Designing a nanobody against a protein tyrosine phosphatase

The surface this nanobody covers on its target, a protein tyrosine phosphatase, combines helices, strands and loops, and mixes hydrophobic side chains with polar and charged ones.

Target sequence: MIKILFICHGNICRSPMAEFVLKDMVKTKNIQDQFFIASAATSTEEIGNPVHYGTRDKLAHYGISVAGKTAVRMKKQDYEAYDYLIGMDSANIRNMLRITGGDPSHKIYKLLEFAGSARDIADPWYTGNFDATYEDIVEGCEALLQGLQSTPPSPCKTKKPDEKEKKLPHSKSKN

Starting nanobody: DVQLVESGGGLVQPGGSLRLSCAASESIDDSFTMAWYRQGPGEQRELVAVIYSEGIIDYADSVKGRFTISRDNAKNMVYLLMSNLRPEDTAVYYCNRGPFGPWGQGTQVTVSS

Folding the sequences together gives this model.
């Protein structure tokens, strides 16, 4: 099982969009049982709030429900609980590294890096443009999934035999 | 597609220094994350150092204080300066721009008395 945590500043626009887009992709391919997908925030500003209406409405256009998702904070223990911690922009990366205290297993990436791009995904909270954000997120999620299915993840896997008793899944994002 | 070519490896005595270079075939900028990995005899490839966009750097615990990653975007180069080398640093060193590649051919570093 591959465990993926998407992160953005507030966990109401970009990272929930990525979570539910990827959930829909794996469900459509009948491989959802191979993945655990969640999302979280680097800040506390929106904790407990539902997905932003712009993201909700954009995804609803494609038949994707975000019902039940509320914003939650990324925690230090998420580093050990997930295989990938994926931010939307460089500020997310900086803040994730601050929360985790480092990235010794190289789990932290920007989403579009999987598509070979250094671009940030713009925050539609500020731009108002949920269409452009959706297109970038789909591009990143498609590339991520394609790489996971055809190429093994980075060979740099944990050198530390870390305890097996596990970190809890962060999100209650059951469809 | 970008190609990555590592160089600067060789045979060195314990306590010695080497500077590895990674040349990219296309322009890279500060926005790309670049990393060095190594694979020792009979071992899995492991992360050594990573330089993120905006210049944030992280190191494997085993090399902290001895290795320094840097980049020169004008030359499309990423470097790994290795100091105080130990026999357990013996490995093929690879540079990388992403979780799924591309990978270079690697450069052999051998630390032997």
């Amino acid at each position: 099982m591959i465990k993926i945590l998407f992160i953005c500043h507030g966990n109401i626009c970009r990272s929930p969009m990525a979570e539910f887009v990827l959930k829909d992709m794996v469900k459509t391919k009948n491989i959802q049982d191979q993945f655990f997908i969640a999302s979280a925030a680097t800040s506390t500003e929106e904790i407990g709030n539902p997905v932003h209406y712009g993201t909700r409405d954009k995804l609803a256009h494609y038949g994707i429900s975000v019902a039940g998702k509320t914003a939650v904070r990324m925690k230090k223990q998420d580093y050990e609980a997930y295989d990938y911690l994926i931010g939307m922009d460089s500020a997310n990366i900086r803040n994730m590294l601050r929360i985790t205290g480092g990235d010794p297993s190289h789990k932290i990436y920007k989403l579009l890096e999987f598509a070979g791009s250094a671009r940030d995904i713009a925050d539609p909270w500020y731009t108002g443009n949920f269409d452009a954000t959706y297109e970038d997120i789909v591009e990143g999620c498609e590339a991520l999934l394609q790489g996971l299915q055809s190429t093994p993840p980075s060979p740099c896997k944990t050198k530390k035999p870390d305890e097996k008793e596990k970190k809890l899944p962060h999100s209650k994002s059951k469809n | 597609d970008v190609q990555l070519v590592e160089s600067g490896g060789g045979l060195v005595q314990p306590g010695g220094s080497l500077r590895l270079s990674c040349a990219a075939s296309e322009s890279i900028d500060d926005s790309f994350t670049m990393a060095w990995y190594r694979q020792g005899p009979g071992e899995q490839r492991e992360l050594v150092a990573v330089i993120y966009s905006e210049g944030i750097i992280d190191y494997a615990d085993s090399v902290k204080g001895r290795f320094t990653i840097s980049r020169d975007n004008a030359k499309n180069m990423v470097y790994l300066l290795m100091s105080n080398l130990r026999p357990e640093d013996t490995a093929v060193y690879y540079c990388n721009r992403g979780p799924f590649g591309p990978w270079g051919q690697g450069t052999q570093v051998t630390v032997s008395s």

Residues are numbered sequentially along each chain, not by an antibody scheme, and belong to the binder unless assigned to the target. All structures and binding effects here are computed and would need testing in the laboratory. Each mutant is made from and compared with the incumbent, the best design so far.

One mutant has methionine in place of both Thr33 and Ser53, and threonine in place of Phe100. Thr33 and Ser53 hydrogen-bond to target Glu113 and Ser90 respectively, while Phe100 in CDR3 rests on target Phe114, Gly147, Leu148 and Pro153. Would it bind better or worse than the starting design?

Prediction: Far worse, so the start remains the incumbent. No reliable pose emerges. Losing hydrogen bonds and a buried ring could both matter, but their effects cannot be separated.

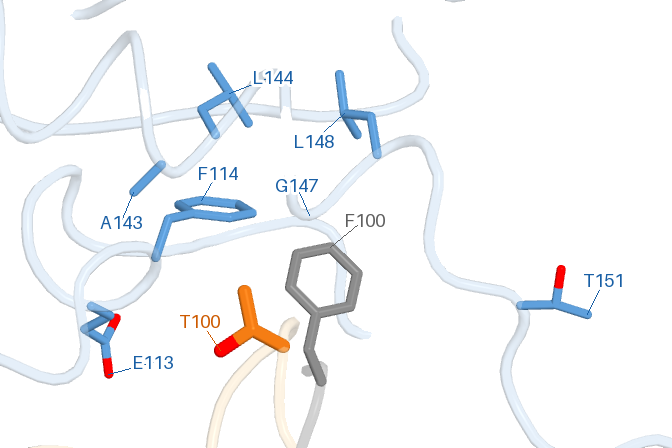
Threonine (orange) in place of Phe100 (gray), with target residues (blue) including Phe114, Gly147 and Leu148. Each close-up shows one of several predicted models, with close polar atoms joined by dashes; some don't hold up in repeat predictions, and the text doesn't count them.

Pro99 in CDR3 lies against target Tyr109 and Phe114. Which direction does binding move with isoleucine in its place?

Prediction: Downward, and proline stays. The model finds no convincing pose. Isoleucine is hydrophobic too, so proline's compact shape or backbone constraint may be what counts.

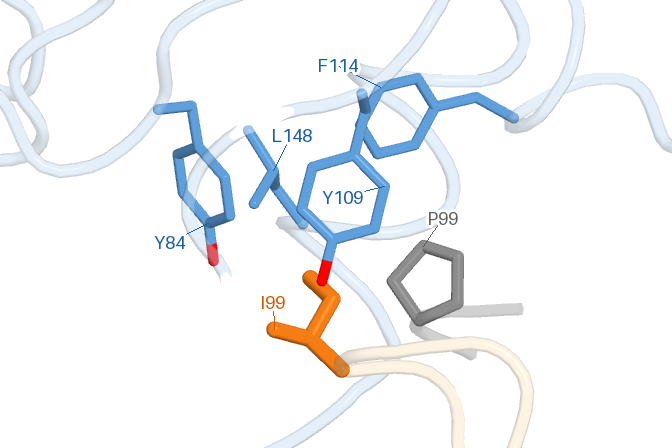
Isoleucine in place of Pro99, with target Tyr84, Tyr109, Phe114 and Leu148.

Asp58 in CDR2 hydrogen-bonds to the backbone of target Asp103. Does tyrosine in its place hurt binding?

Prediction: No, it helps, and this mutant becomes the incumbent. Tyr58 lies along target Gly102, Asp103 and Pro104. A flat ring probably suits this loop, and it also removes a negative charge near the target's aspartate.

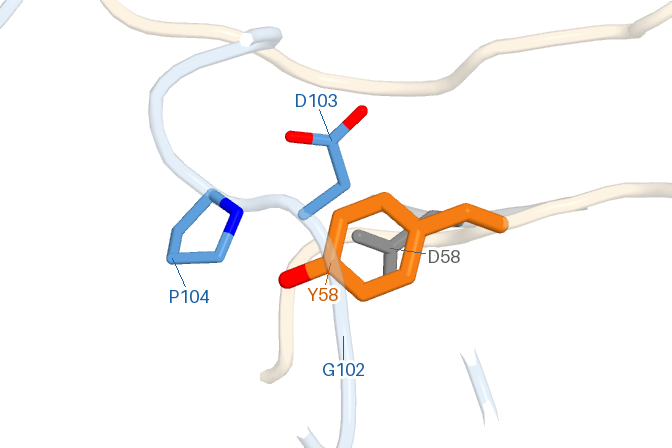
Tyrosine in place of Asp58, with target Gly102, Asp103 and Pro104.

Asp29 in CDR1 only grazes target Ala118. How does glutamate in its place affect affinity?

Prediction: Affinity increases, and Glu29 is carried forward. The contacts do not explain why: Glu29 has no stable target partner, Ser53 loses its bond to target Ser90, and Trp103 leaves target Ser154.

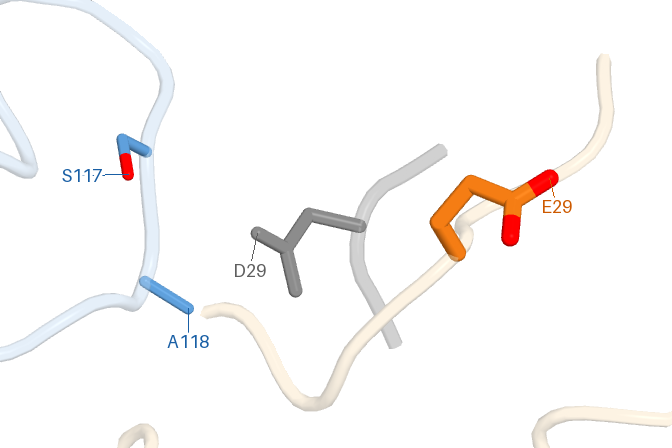
Glutamate in place of Asp29, with target Ser117 and Ala118.

Glu54 in CDR2 now sits against target Ser90 and Ile93. Would glycine in its place bind better or worse than the incumbent?

Prediction: About the same, and the incumbent stands. The pose shifts and Gly54 just brushes target Ser90, suggesting that the glutamate side chain is dispensable.

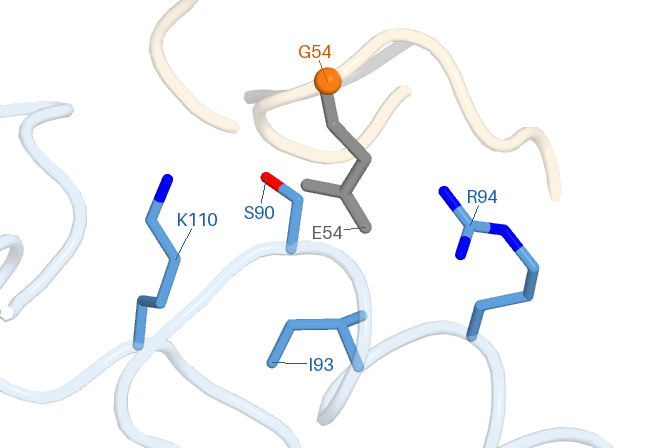
Glycine in place of Glu54, with target Ser90, Ile93, Arg94 and Lys110.

Ser53 now hydrogen-bonds to target Lys110, Glu54 touches target Ser90 and Ile93, and Phe100 covers target Phe114, Gly147 and Leu148. Which way does binding move with arginine in place of Ser53 and tyrosine in place of both Glu54 and Phe100?

Prediction: Sharply downward, and the mutant is dropped. Its pose is uncertain. Arginine beside the target's lysine and a hydroxyl in a hydrophobic patch are plausible liabilities, though neither is tested alone.

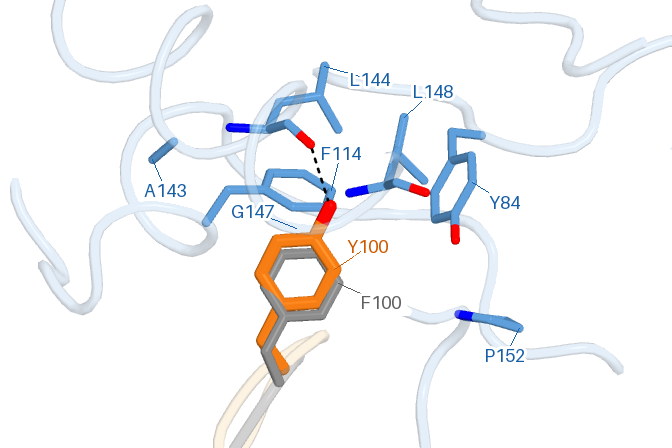
Tyrosine in place of Phe100, with target residues including Phe114, Leu144 and Leu148.

Tyr52 in CDR2 leans on target Ile93 and Leu97 and hydrogen-bonds to target Asp103. Ser53 bonds to target Lys110, and Tyr58 covers the target's Gly102 to Pro104 loop. Does it hurt binding to put leucine in place of Tyr52, phenylalanine in place of Ser53 and histidine in place of Tyr58?

Prediction: Yes, badly, and none is kept. No dependable pose is found, so the loss cannot be traced to any one of these CDR2 contacts.

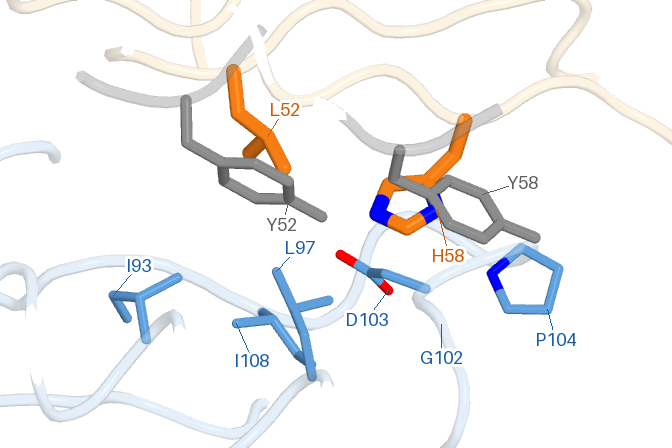
Histidine in place of Tyr58 and leucine in place of Tyr52, with target Ile93, Leu97, Asp103 and Pro104.

Phe32 in CDR1 rests on target Gly116, Ser117 and Ala118. What does leucine in its place do to affinity?

Prediction: Affinity rises, giving a new incumbent. Leu32 keeps those contacts and also reaches target Glu113. The smaller, branched hydrophobic side chain seems to fit this loop more closely.

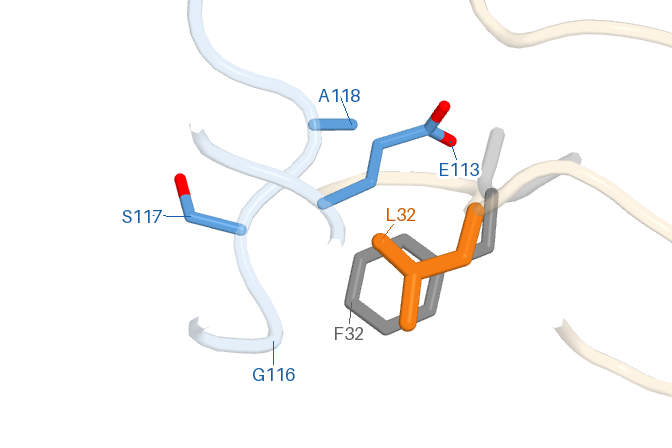
Leucine in place of Phe32, with target Glu113, Gly116, Ser117 and Ala118.

Leu32 now lies against target Glu113 and the Gly116 to Ala118 loop. Would glutamine in its place bind better or worse?

Prediction: Worse, so leucine stays. Gln32 hydrogen-bonds to the backbone of target Gly116, but the packing disappears, as does the bond from Thr33's backbone to target Glu113. The new polar contact apparently cannot make up for a snug nonpolar fit.

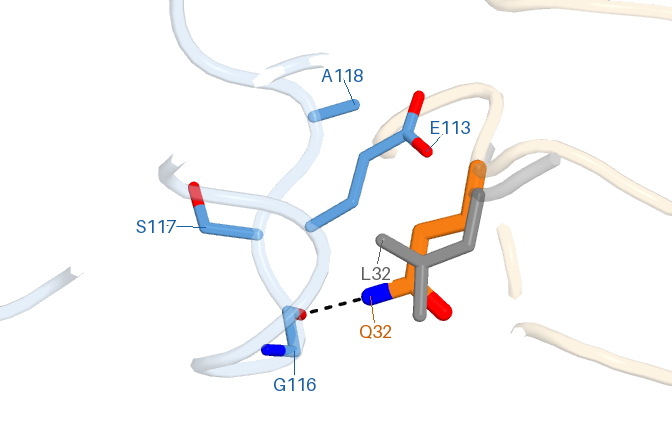
Glutamine in place of Leu32, with target Glu113, Gly116, Ser117 and Ala118.

Tyr58 covers target Gly102, Asp103 and Pro104. Which direction does binding move with asparagine in its place?

Prediction: Downward, and tyrosine is retained. Asn58 touches target Leu97 and Gly102, while Tyr52 loses target Ile108 and Ile56 loses target Ile93. The small amide probably covers too little of the loop.

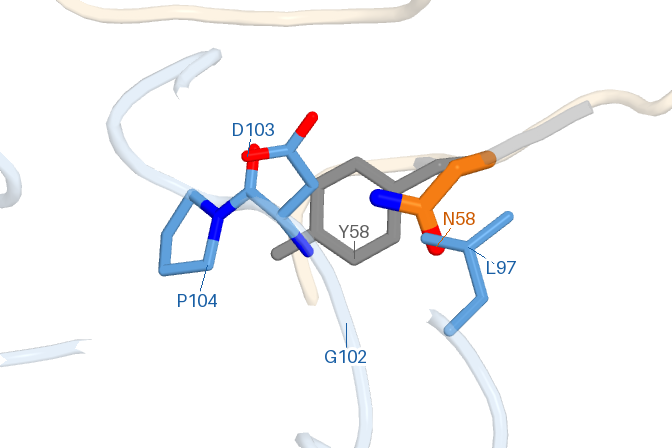
Asparagine in place of Tyr58, with target Leu97, Gly102, Asp103 and Pro104.

Ala35 in CDR1 makes only glancing contact with target His106. Does asparagine in its place hurt binding?

Prediction: Yes, and alanine remains. Asn35 presses against target His106 and hydrogen-bonds to it, but Tyr52 comes away from target Ile108. The extra bulk may disturb the neighboring fit.

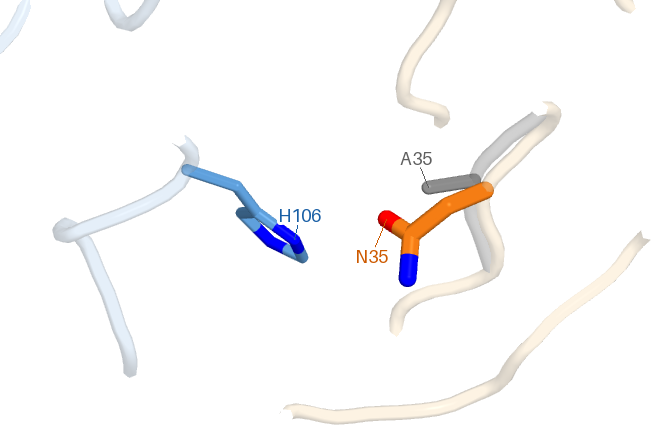
Asparagine in place of Ala35, with target His106.

Ser31 grazes target Ala118, Ser53 bonds to target Lys110, and Gly55 has no lasting target contact. What happens to affinity with glycine in place of Ser31, threonine in place of Ser53 and aspartate in place of Gly55?

Prediction: Affinity increases, and all three enter the incumbent. Thr53 hydrogen-bonds to target Ser90 and Lys110 and nestles against target Lys110, Glu113 and Ala118, while Glu54 loses a bond to target Ser90. Gly31 still only skims the target, and Asp55 has no steady partner. Threonine's added methyl may improve the fit, but no mutant isolates it.

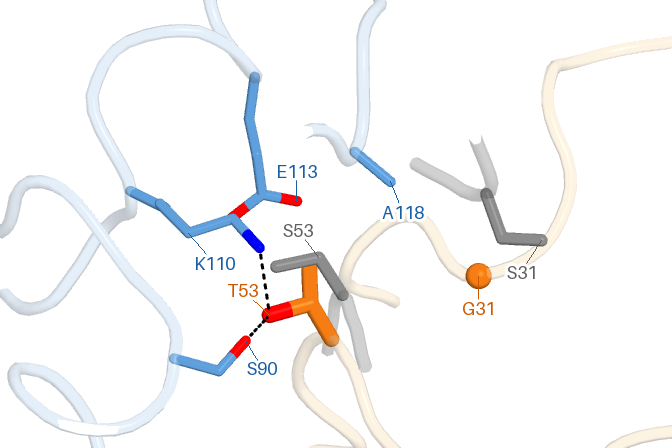
Threonine in place of Ser53 and glycine in place of Ser31, with target Ser90, Lys110, Glu113 and Ala118.

Tyr58 still lies along target Gly102, Asp103 and Pro104. Would lysine in its place bind better or worse?

Prediction: Worse, leaving the incumbent unchanged. Lys58 touches target Leu97 instead and forms no salt bridge with target Asp103. Tyr52 gains packing on that aspartate, but Ile56 loses target Ser90. The loop appears to reward a broad ring more than an opposite charge.

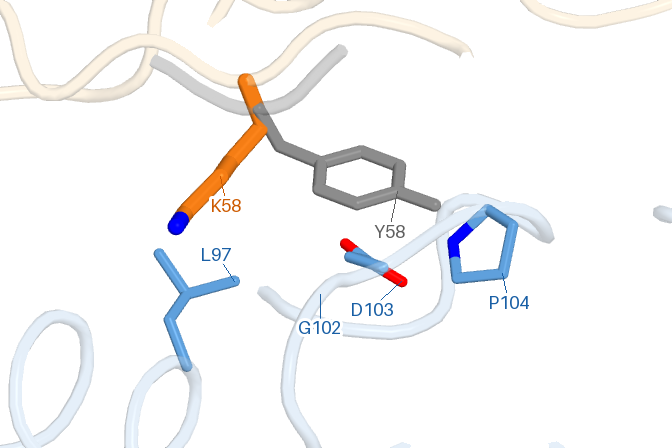
Lysine in place of Tyr58, with target Leu97, Gly102, Asp103 and Pro104.

Tyr52 contacts target Ile93, Leu97 and Ile108 and hydrogen-bonds to target Asp103. Which way does binding move with proline in its place?

Prediction: Steeply downward, so tyrosine stays. Pro52 hardly reaches target Ile93, and the pose shifts. Tyr37 gains packing on target His106, but Glu29 leaves the target loop it has come to touch and Thr53 loses its bond to target Ser90. Proline lacks both the reach and the hydroxyl, and may distort CDR2.

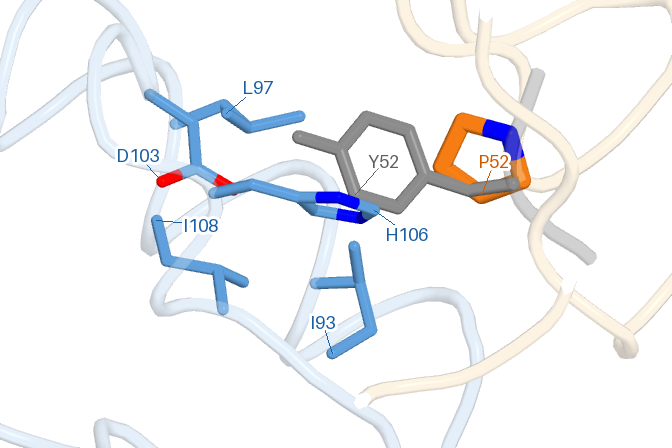
Proline in place of Tyr52, with target Ile93, Leu97, Asp103, His106 and Ile108.

Leu32 touches target Glu113 and Gly116 to Ala118, Val50 touches target His106, and Pro99 sits among target Tyr84, Tyr109 and Phe114. Does it hurt binding to put arginine in place of Leu32, glycine in place of Val50 and tryptophan in place of Pro99?

Prediction: Yes, severely, and the mutant is discarded. Arg32 loses target Glu113, and Gly50 has no stable contact. Trp99 reaches target Gly147 and Leu148 and bonds through its backbone to target Tyr109, but gives up target Phe114. Framework residues Tyr37 and Leu47 gain contacts while Glu29 and Tyr58 lose some. The blame cannot be assigned to one replacement.

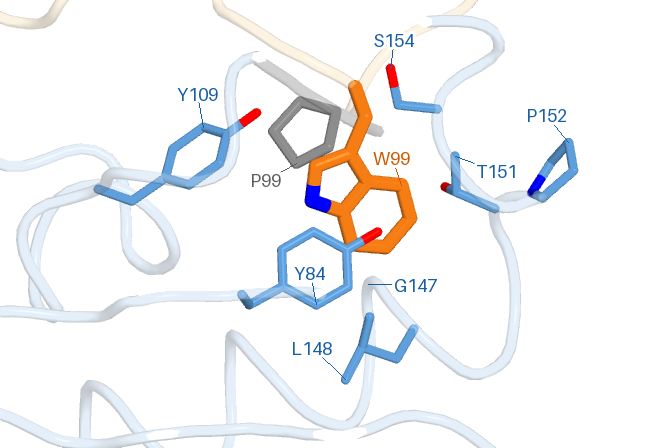
Tryptophan in place of Pro99, with target residues including Tyr84, Tyr109, Gly147 and Leu148.

In the incumbent, Glu29 rests on target Ser117 and Ala118 and hydrogen-bonds to the latter's backbone. How does arginine in its place affect affinity?

Prediction: There is no discernible effect, and glutamate is kept. Arg29 holds no steady target contact, suggesting that neither Glu29's contacts nor its charge is essential.

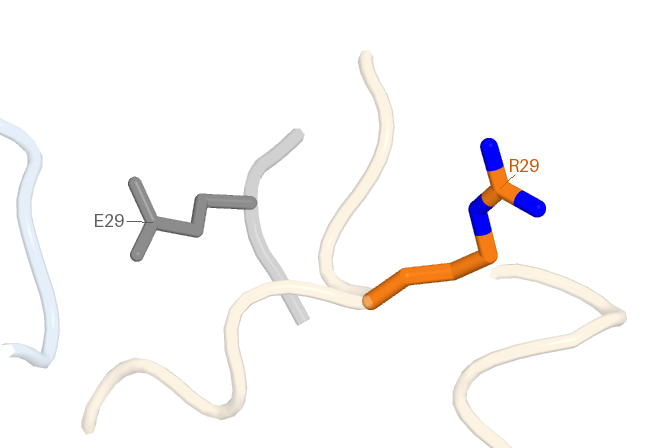
Arginine in place of Glu29, with the old binder laid onto the new pose and no target residue near enough to draw.

The best design overall carries Glu29, Gly31, Leu32, Thr53, Asp55 and Tyr58. It is predicted to bind far better than the start, with a confidently modelled interface.

Final nanobody: DVQLVESGGGLVQPGGSLRLSCAASESIEDGLTMAWYRQGPGEQRELVAVIYTEDIIYYADSVKGRFTISRDNAKNMVYLLMSNLRPEDTAVYYCNRGPFGPWGQGTQVTVSS

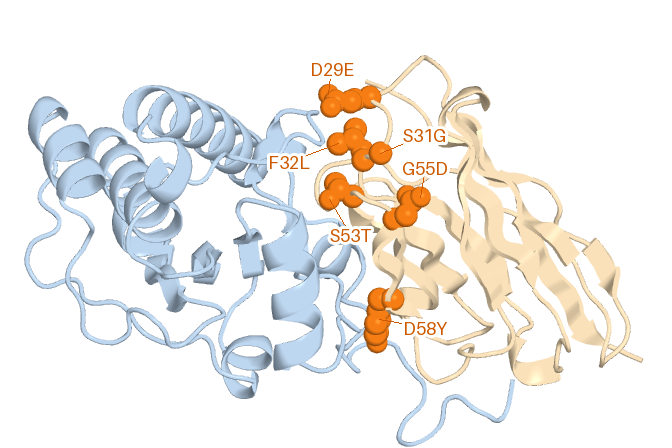
The final complex, with the target pale blue, the binder pale orange and the side chains that differ from the start as orange spheres.

Against this target, the predictions favor tyrosine at binder position 52, spanning target Ile93, Leu97, Ile108 and Asp103, and tyrosine at 58, lying along the target's Gly102 to Pro104 loop. They favor leucine at 32 against the target's Gly116 to Ala118 loop, and proline at 99 among target Tyr84, Tyr109 and Phe114. Phe100 on the target's hydrophobic patch around Phe114 and Leu148, and small hydroxyl side chains at 33 and 53 near target Glu113, Ser90 and Lys110, also look worth keeping, though they change only in combination. Positions 29 and 54 appear more tolerant. The predictions argue against proline at 52, isoleucine at 99, glutamine at 32, asparagine at 35, and aspartate, asparagine or lysine at 58, and more generally against trading close packing for an added hydrogen bond or charge.